The target was a DUF4258 domain-containing protein from Methylobacillus, or possibly one domain of it, and the binder was a 121-residue nanobody.

Target sequence: MDYRLSDHALKRMVKRGVKEEWVREVLTNPDTTRNDEDDITLVHAVKAIADRGFKQLRVIYNETTEPVTVVTVFFE

Starting nanobody: QVQLQESGGGLVQPGGSLRLSCAASGRIDSDSFMSWFRQAPGKEREFVAVAFRSGGLTFYADSVQGRFTVSRDDAKNTVYLQMNSLKPEDTAVYYCAITFFGPNDGPKTYWGQGTQVTVSA

Structure prediction before any mutation:
Amino acid sequence: MDYRLSDHALKRMVKRGVKEEWVREVLTNPDTTRNDEDDITLVHAVKAIADRGFKQLRVIYNETTEPVTVVTVFFE
Amino acid sequence: QVQLQESGGGLVQPGGSLRLSCAASGRIDSDSFMSWFRQAPGKEREFVAVAFRSGGLTFYADSVQGRFTVSRDDAKNTVYLQMNSLKPEDTAVYYCAITFFGPNDGPKTYWGQGTQVTVSA
Repeated sequence: MDYRLSDHALKRMVKRGVKEEWVREVLTNPDTTRNDEDDITLVHAVKAIADRGFKQLRVIYNETTEPVTVVTVFFE
Repeated sequence: QVQLQESGGGLVQPGGSLRLSCAASGRIDSDSFMSWFRQAPGKEREFVAVAFRSGGLTFYADSVQGRFTVSRDDAKNTVYLQMNSLKPEDTAVYYCAITFFGPNDGPKTYWGQGTQVTVSA
């Protein structure tokens, strides 16, 4: 899946120690996905990251852009 | 919290133009993006345009590409939608929305009340 990282997502990745390889992994083969309950342009993709003790990484992206735009990331 | 106020809707003839405004009031502490949606009678709300704060990036639904232009004034937390070459199928209630992210929270989206745009002879 082609994607771009918003400036906000990049800042959160630095702040939270999220590697881009994990973001790509979540977007390519998520454990779960769902549409946002409020903003219908957003999708939540979630995957447990082995390198982080199987903590779940949530990647939220805007699906209306081409390529899709990752708007934020965080571990749960 | 954040409140949104749309304005600029009205009645216009096909081929005409309108400019919508949406001003956000309240405190917004993080990066955000502001979007326009529309809902015609009997239809689901659909995406029209989005303006990201950082990078000045804008994106449009295919049905409005080349006719509509979204822009923003970040100092006023206001987004604009310039609608040119209007067609009857653009008739809808237009809503603005702002989505932002708290320090540890998922997205928070606030919606305006909507402004009616009617394109008719």

Numbering runs sequentially along each chain, with no antibody scheme. The site on the target combined a largely basic helical stretch (H8, R12, R16), a hydrophobic strand surface (L42, I60, V71) and loops around D39 and T65. The starting nanobody covered the hydrophobic part with F33, F101 and P107, while its framework residues F37 and F47 leaned on the loops. All structures and binding outcomes here were computed, not measured.

Each round changed the parent, meaning the best design so far, and swaps were kept only where stated.

## Round 1: F52Y

Introduced into the parent, F52Y produced a large loss in predicted binding. In CDR2, F52 had rested against target T65 and T69. Tyrosine adds only a hydroxyl, which may have been hard to accommodate there, but the variant had no reliable pose in which to check.

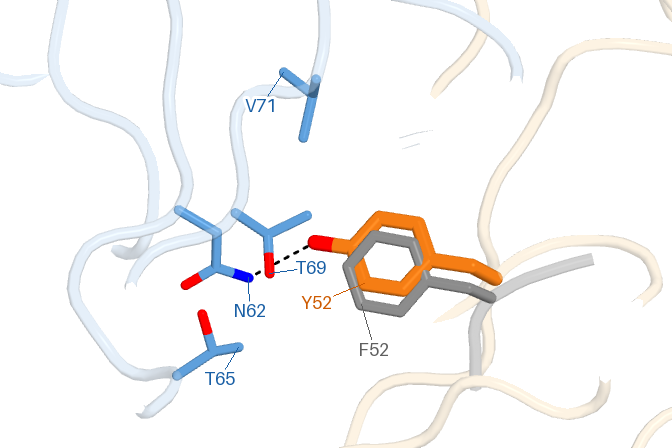
F52Y beside target N62, T65, T69 and V71, with the old side chain gray, the new one orange and target residues blue. In every panel, a dashed line is a polar contact in that particular model; the description keeps to bonds found in a majority of the models.

## Round 2: F33R/F52W/G106S

Versus the parent, F33R/F52W/G106S was predicted to bind far worse. Binder F33 had covered target L42 and V71, F52 had met T65 and T69, and G106 had grazed F74. The variant could not be placed with confidence. Putting a charge on a hydrophobic patch was a plausible cost, though the swaps could not be separated.

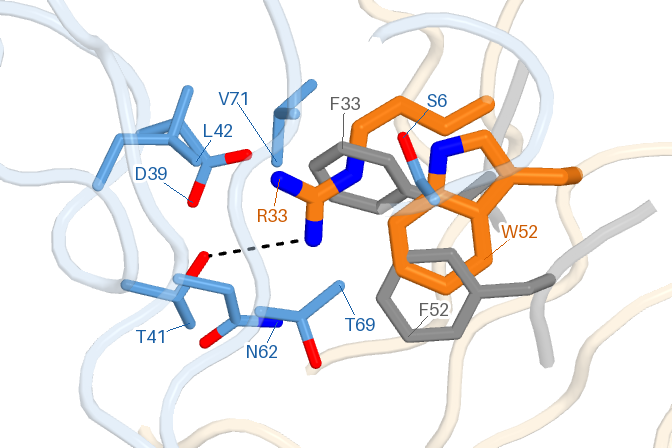
F33R and F52W near target D39, L42, N62, T69 and V71.

## Round 3: F59L/N104Q/T109I

The F59L/N104Q/T109I variant's predicted engagement with the target faded sharply. Binder F59 had lain against target T65 and binder T109 against target D39, while N104 had no consistent partner. No dependable pose emerged. Losing the aromatic ring or placing isoleucine beside a carboxylate could each have hurt.

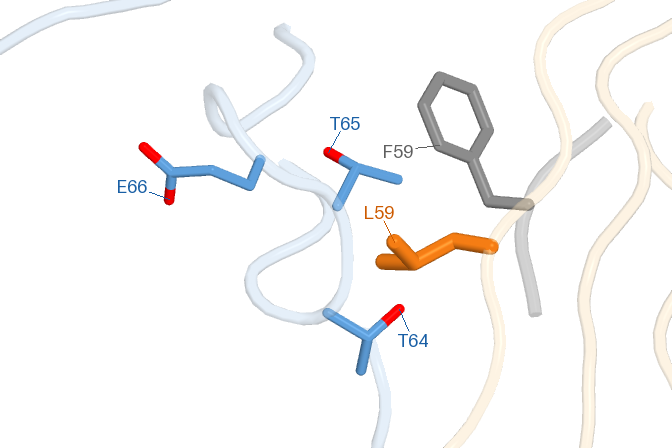
F59L beside target T64, T65 and E66.

## Round 4: F59I

Modelled in complex with the target, the F59I variant seemed a much weaker binder. This changed the CDR2 contact with target T65 alone, and again left the pose uncertain. Hydrophobicity was apparently not enough, perhaps because a branched side chain lacks the reach and flat face of a ring.

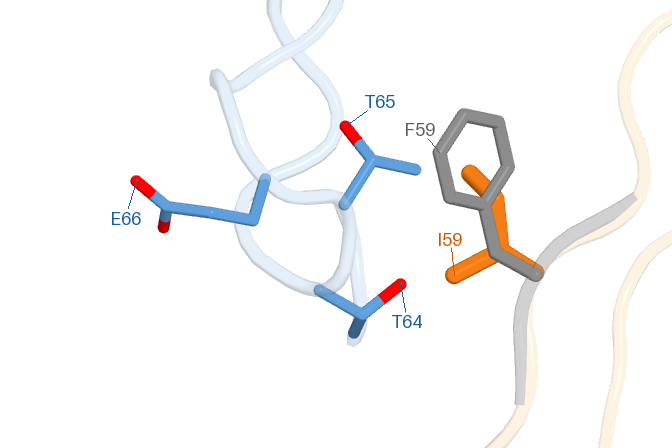
F59I laid onto the parent's pose, with target T64, T65 and E66.

## Round 5: T99K

Putting T99K into the parent caused a steep drop in computed binding. T99, in CDR3, had hydrogen-bonded to target D39. Lysine looks like a natural partner for aspartate, but no convincing complex formed in the prediction. It may have been too long for a spot that suited a short hydroxyl side chain.

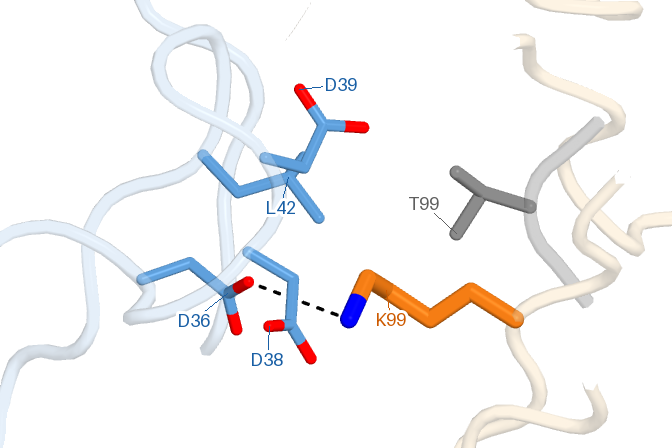
T99K among target D36, D38, D39 and L42.

## Round 6: G55D/L57R/D105G

Compared with the parent, G55D/L57R/D105G was predicted to bind better. Binder G55 had lacked a steady partner, whereas D55 formed a salt bridge with target R4, despite sitting near the like charge of target D7. R57 lay against target R4 as leucine had, now bringing positive charges close together.

In CDR3, D105 had only brushed target F74, while G105 made a backbone hydrogen bond to target T72. Binder N104 gained one to target R12, and P107 lost touch with target H44. Glycine's flexibility may have let the loop settle differently, but this round could not apportion credit. All three swaps were carried forward.

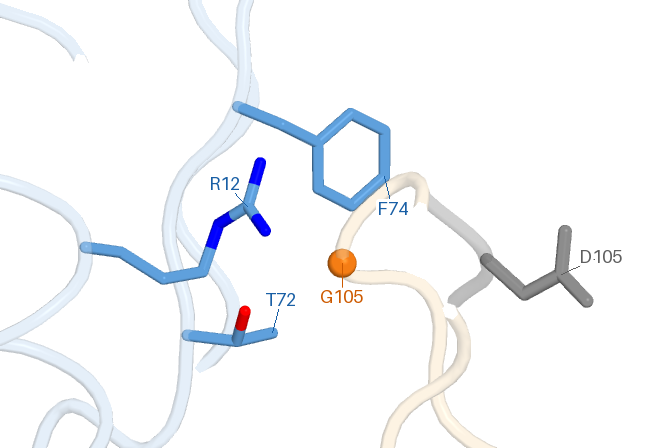
D105G with the old binder laid onto the new pose, near target R12, T72 and F74.

## Round 7: F52Y

With F52Y in the new parent, modelled engagement fell steeply. The ring exchanged target T65 for V71, kept T69, and hydrogen-bonded to N62 through its hydroxyl. Meanwhile, binder N104 and G105 lost their backbone bonds to target R12 and T72, and T109 left target D39. The new bond seemingly came at the expense of the fit in CDR3.

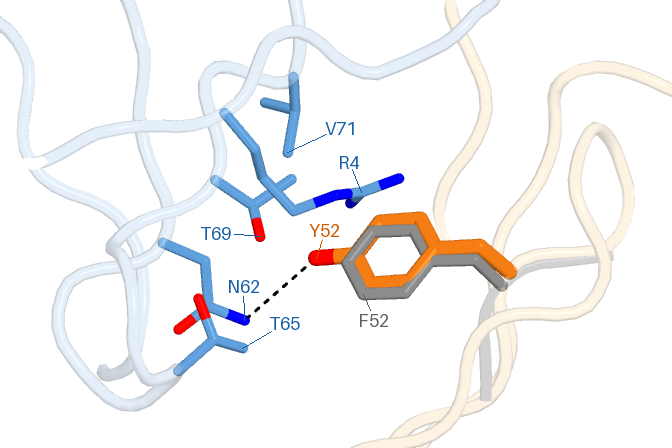
F52Y with target R4, N62, T65, T69 and V71.

## Round 8: S54W/F59L/N104V

The S54W/F59L/N104V variant looked a far weaker binder when modelled. In the parent, S54 had touched target D7, F59 had met target R4 and T65, and N104 had made a backbone bond to target R12. The new contacts could not be assigned. F59L had been part of an earlier loss, but the bulky tryptophan or branched valine could also have contributed.

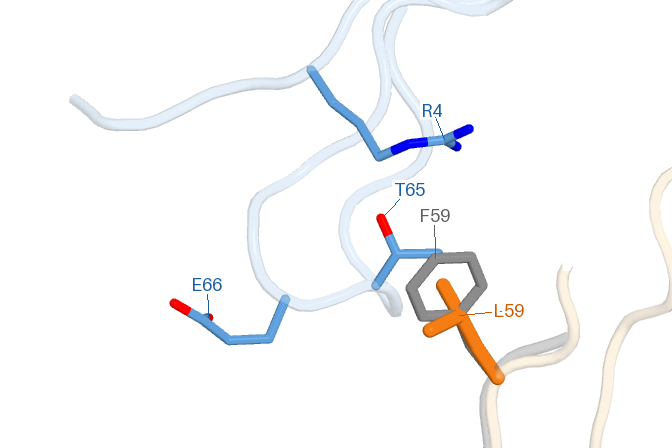
F59L laid onto the parent's pose, with target R4, T65 and E66.

## Round 9: D55N

Introducing D55N cost the parent much of its predicted binding. The salt bridge to target R4 disappeared, leaving asparagine only skimming R4 and D7, and binder N104 and G105 lost their backbone bonds. Since asparagine is about the size of aspartate, the charge probably mattered, outweighing any repulsion from target D7.

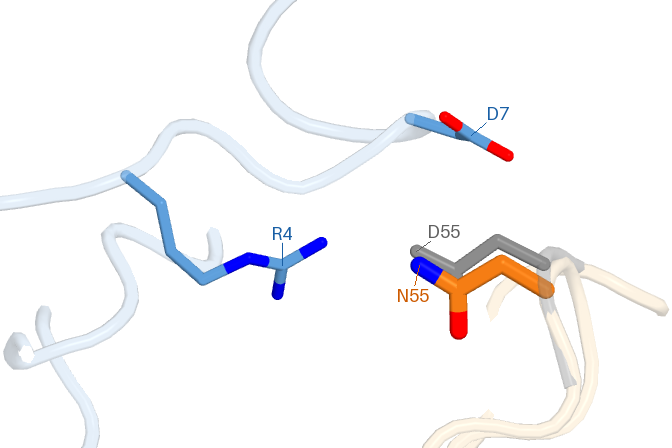
D55N beside target R4 and D7.

## Round 10: F59I

Against this parent, F59I was computed to bind far worse. The phenylalanine had been contacting target R4 as well as T65, and its replacement gave no trustworthy pose. Seeing the same result in two backgrounds strengthened the case for a ring here.

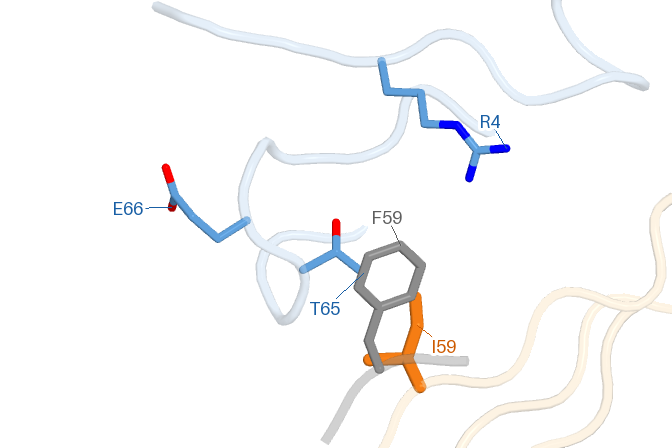
F59I near target R4, T65 and E66.

## Round 11: T99S

The T99S variant's predicted hold on the target weakened. Serine kept the hydrogen bond to target D39, but binder N104 and G105 lost their backbone bonds, and G102 bonded to target R12 instead. Threonine's methyl group may have helped position CDR3. Together with T99K, this suggested a narrow size preference.

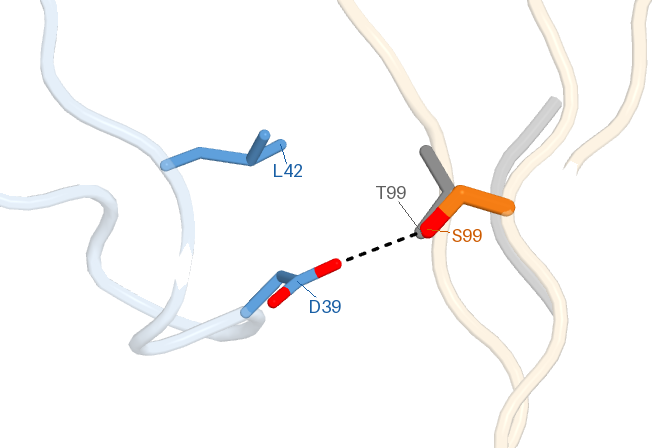
T99S beside target D39 and L42.

## Round 12: G105T

In the modelled complex, G105T appeared a much weaker binder. Threonine gave up glycine's backbone bond to target T72 and made only glancing contact with R12 and F74. The bond to target R12 moved from binder N104 to G102, and R57 came away from target R4. The loop probably needed a conformation or close approach that a branched residue could not manage.

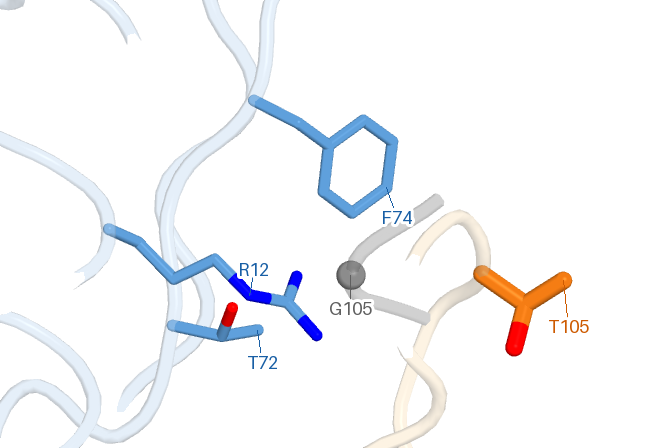
G105T with target R12, T72 and F74.

## Round 13: G102V

Added to the parent, G102V produced a loss in predicted binding. G102 had no regular contact, and valine gained a backbone hydrogen bond to target R12. However, binder N104 and G105 lost theirs to target R12 and T72. As in the previous two rounds, bonding through position 102 looked like a poor exchange.

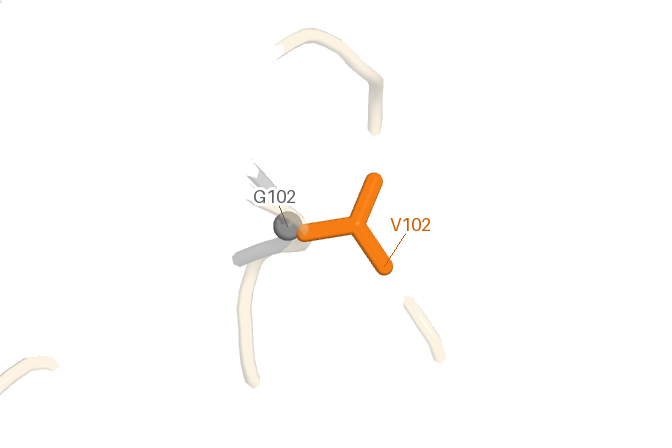
G102V, with no target residue close enough to be drawn.

## Round 14: R57I/N104L/P107D

Relative to the parent, R57I/N104L/P107D was expected to bind far worse. Binder R57 had lain along target R4, N104 had bonded to target R12, and P107 had sat on target L42 and I60. The variant's placement was unresolved. Aspartate on that hydrophobic surface was a reasonable suspect, though it was never tested alone.

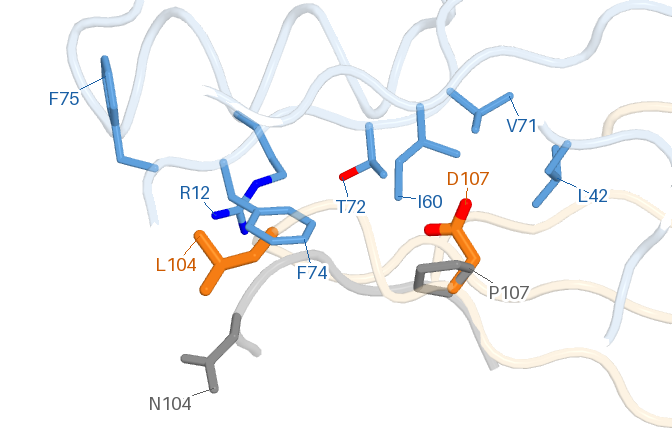
P107D and N104L laid onto the parent's pose, near target R12, L42, I60 and F74.

## Round 15: G106R

The G106R variant's predicted engagement with the target strengthened. Glycine had hardly reached target F74, whereas arginine lay against that ring and formed a salt bridge with target E76. Its long chain and positive tip seemed well matched to an aromatic residue beside an acid. G106R joined the parent.

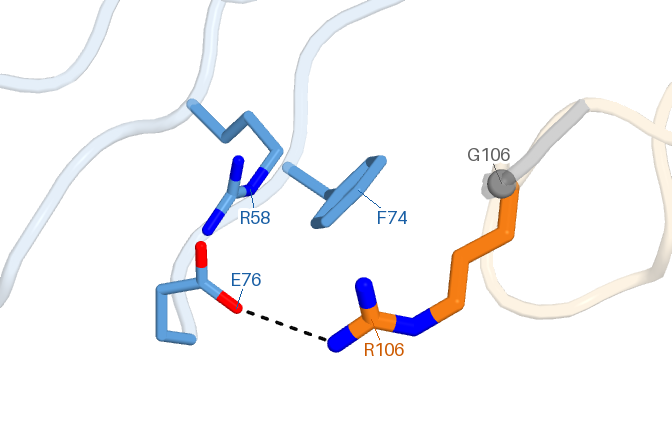
G106R with target R58, F74 and E76.

## Round 16: F52Y

Modelled on the updated parent, the F52Y variant seemed a weaker binder. Phenylalanine had contacted target N62, T65 and T69, while tyrosine met T69 and V71. Binder T99 and T109 lost their contacts with target D39, and P107 left target L42. The penalty was milder than before, but the hydroxyl again appeared to disturb the wider fit.

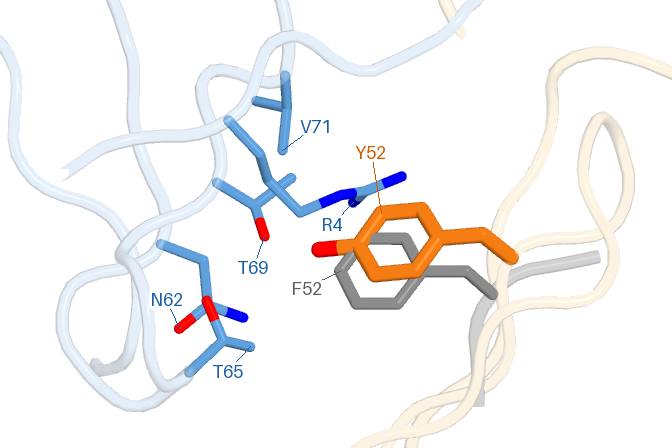
F52Y among target R4, N62, T65, T69 and V71.

## Round 17: N104D

Introduced into the parent, N104D produced a gain in predicted binding. Aspartate kept asparagine's backbone hydrogen bond to target R12, and binder P107 lost contact with target L42, so the contacts did not explain the gain. A negative charge near the basic helix may have helped, although no salt bridge appeared at this position. The swap was kept.

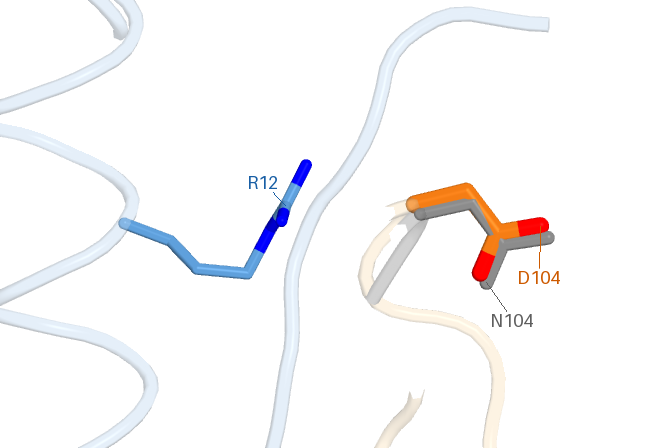
N104D beside target R12.

## The final design and what the target favored

The best design carried G55D/L57R/N104D/D105G/G106R and was predicted to bind far better than the starting nanobody.

Final sequence: QVQLQESGGGLVQPGGSLRLSCAASGRIDSDSFMSWFRQAPGKEREFVAVAFRSDGRTFYADSVQGRFTVSRDDAKNTVYLQMNSLKPEDTAVYYCAITFFGPDGRPKTYWGQGTQVTVSA

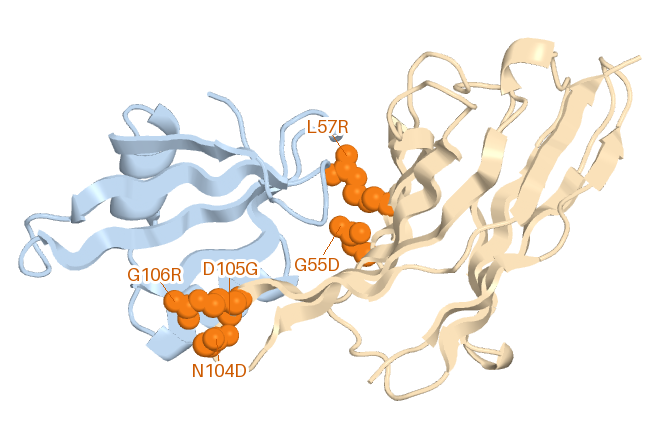
The whole final complex, with the target pale blue, the binder pale orange and side chains that differ from the start as orange spheres.

The predictions favored an aromatic core. Binder F33 and F101 covered the target's strands around V71, and F37 and F47 met the loops around T41, though none of these was changed alone. The evidence was firmer at binder positions 52 and 59, near target T65, where every variant without phenylalanine did worse.

Around that core, they favored complementary charges: binder D55 for target R4, R106 for target F74 and E76, and, less clearly explained, D104 near target R12. The unchanged binder D31 also paired with target K11 in the final model. CDR3 did best with threonine at 99, bonded to target D39, and glycine at 102 and 105, with the loop making backbone bonds to target R12, R16 and T72.

The predictions argued against tyrosine at binder position 52, aliphatic residues at 59, neutralizing D55, resizing T99 and putting branched residues at 102 or 105. More tentatively, since those swaps came in groups, they also argued against charges at 33 and 107, over the target's hydrophobic patch.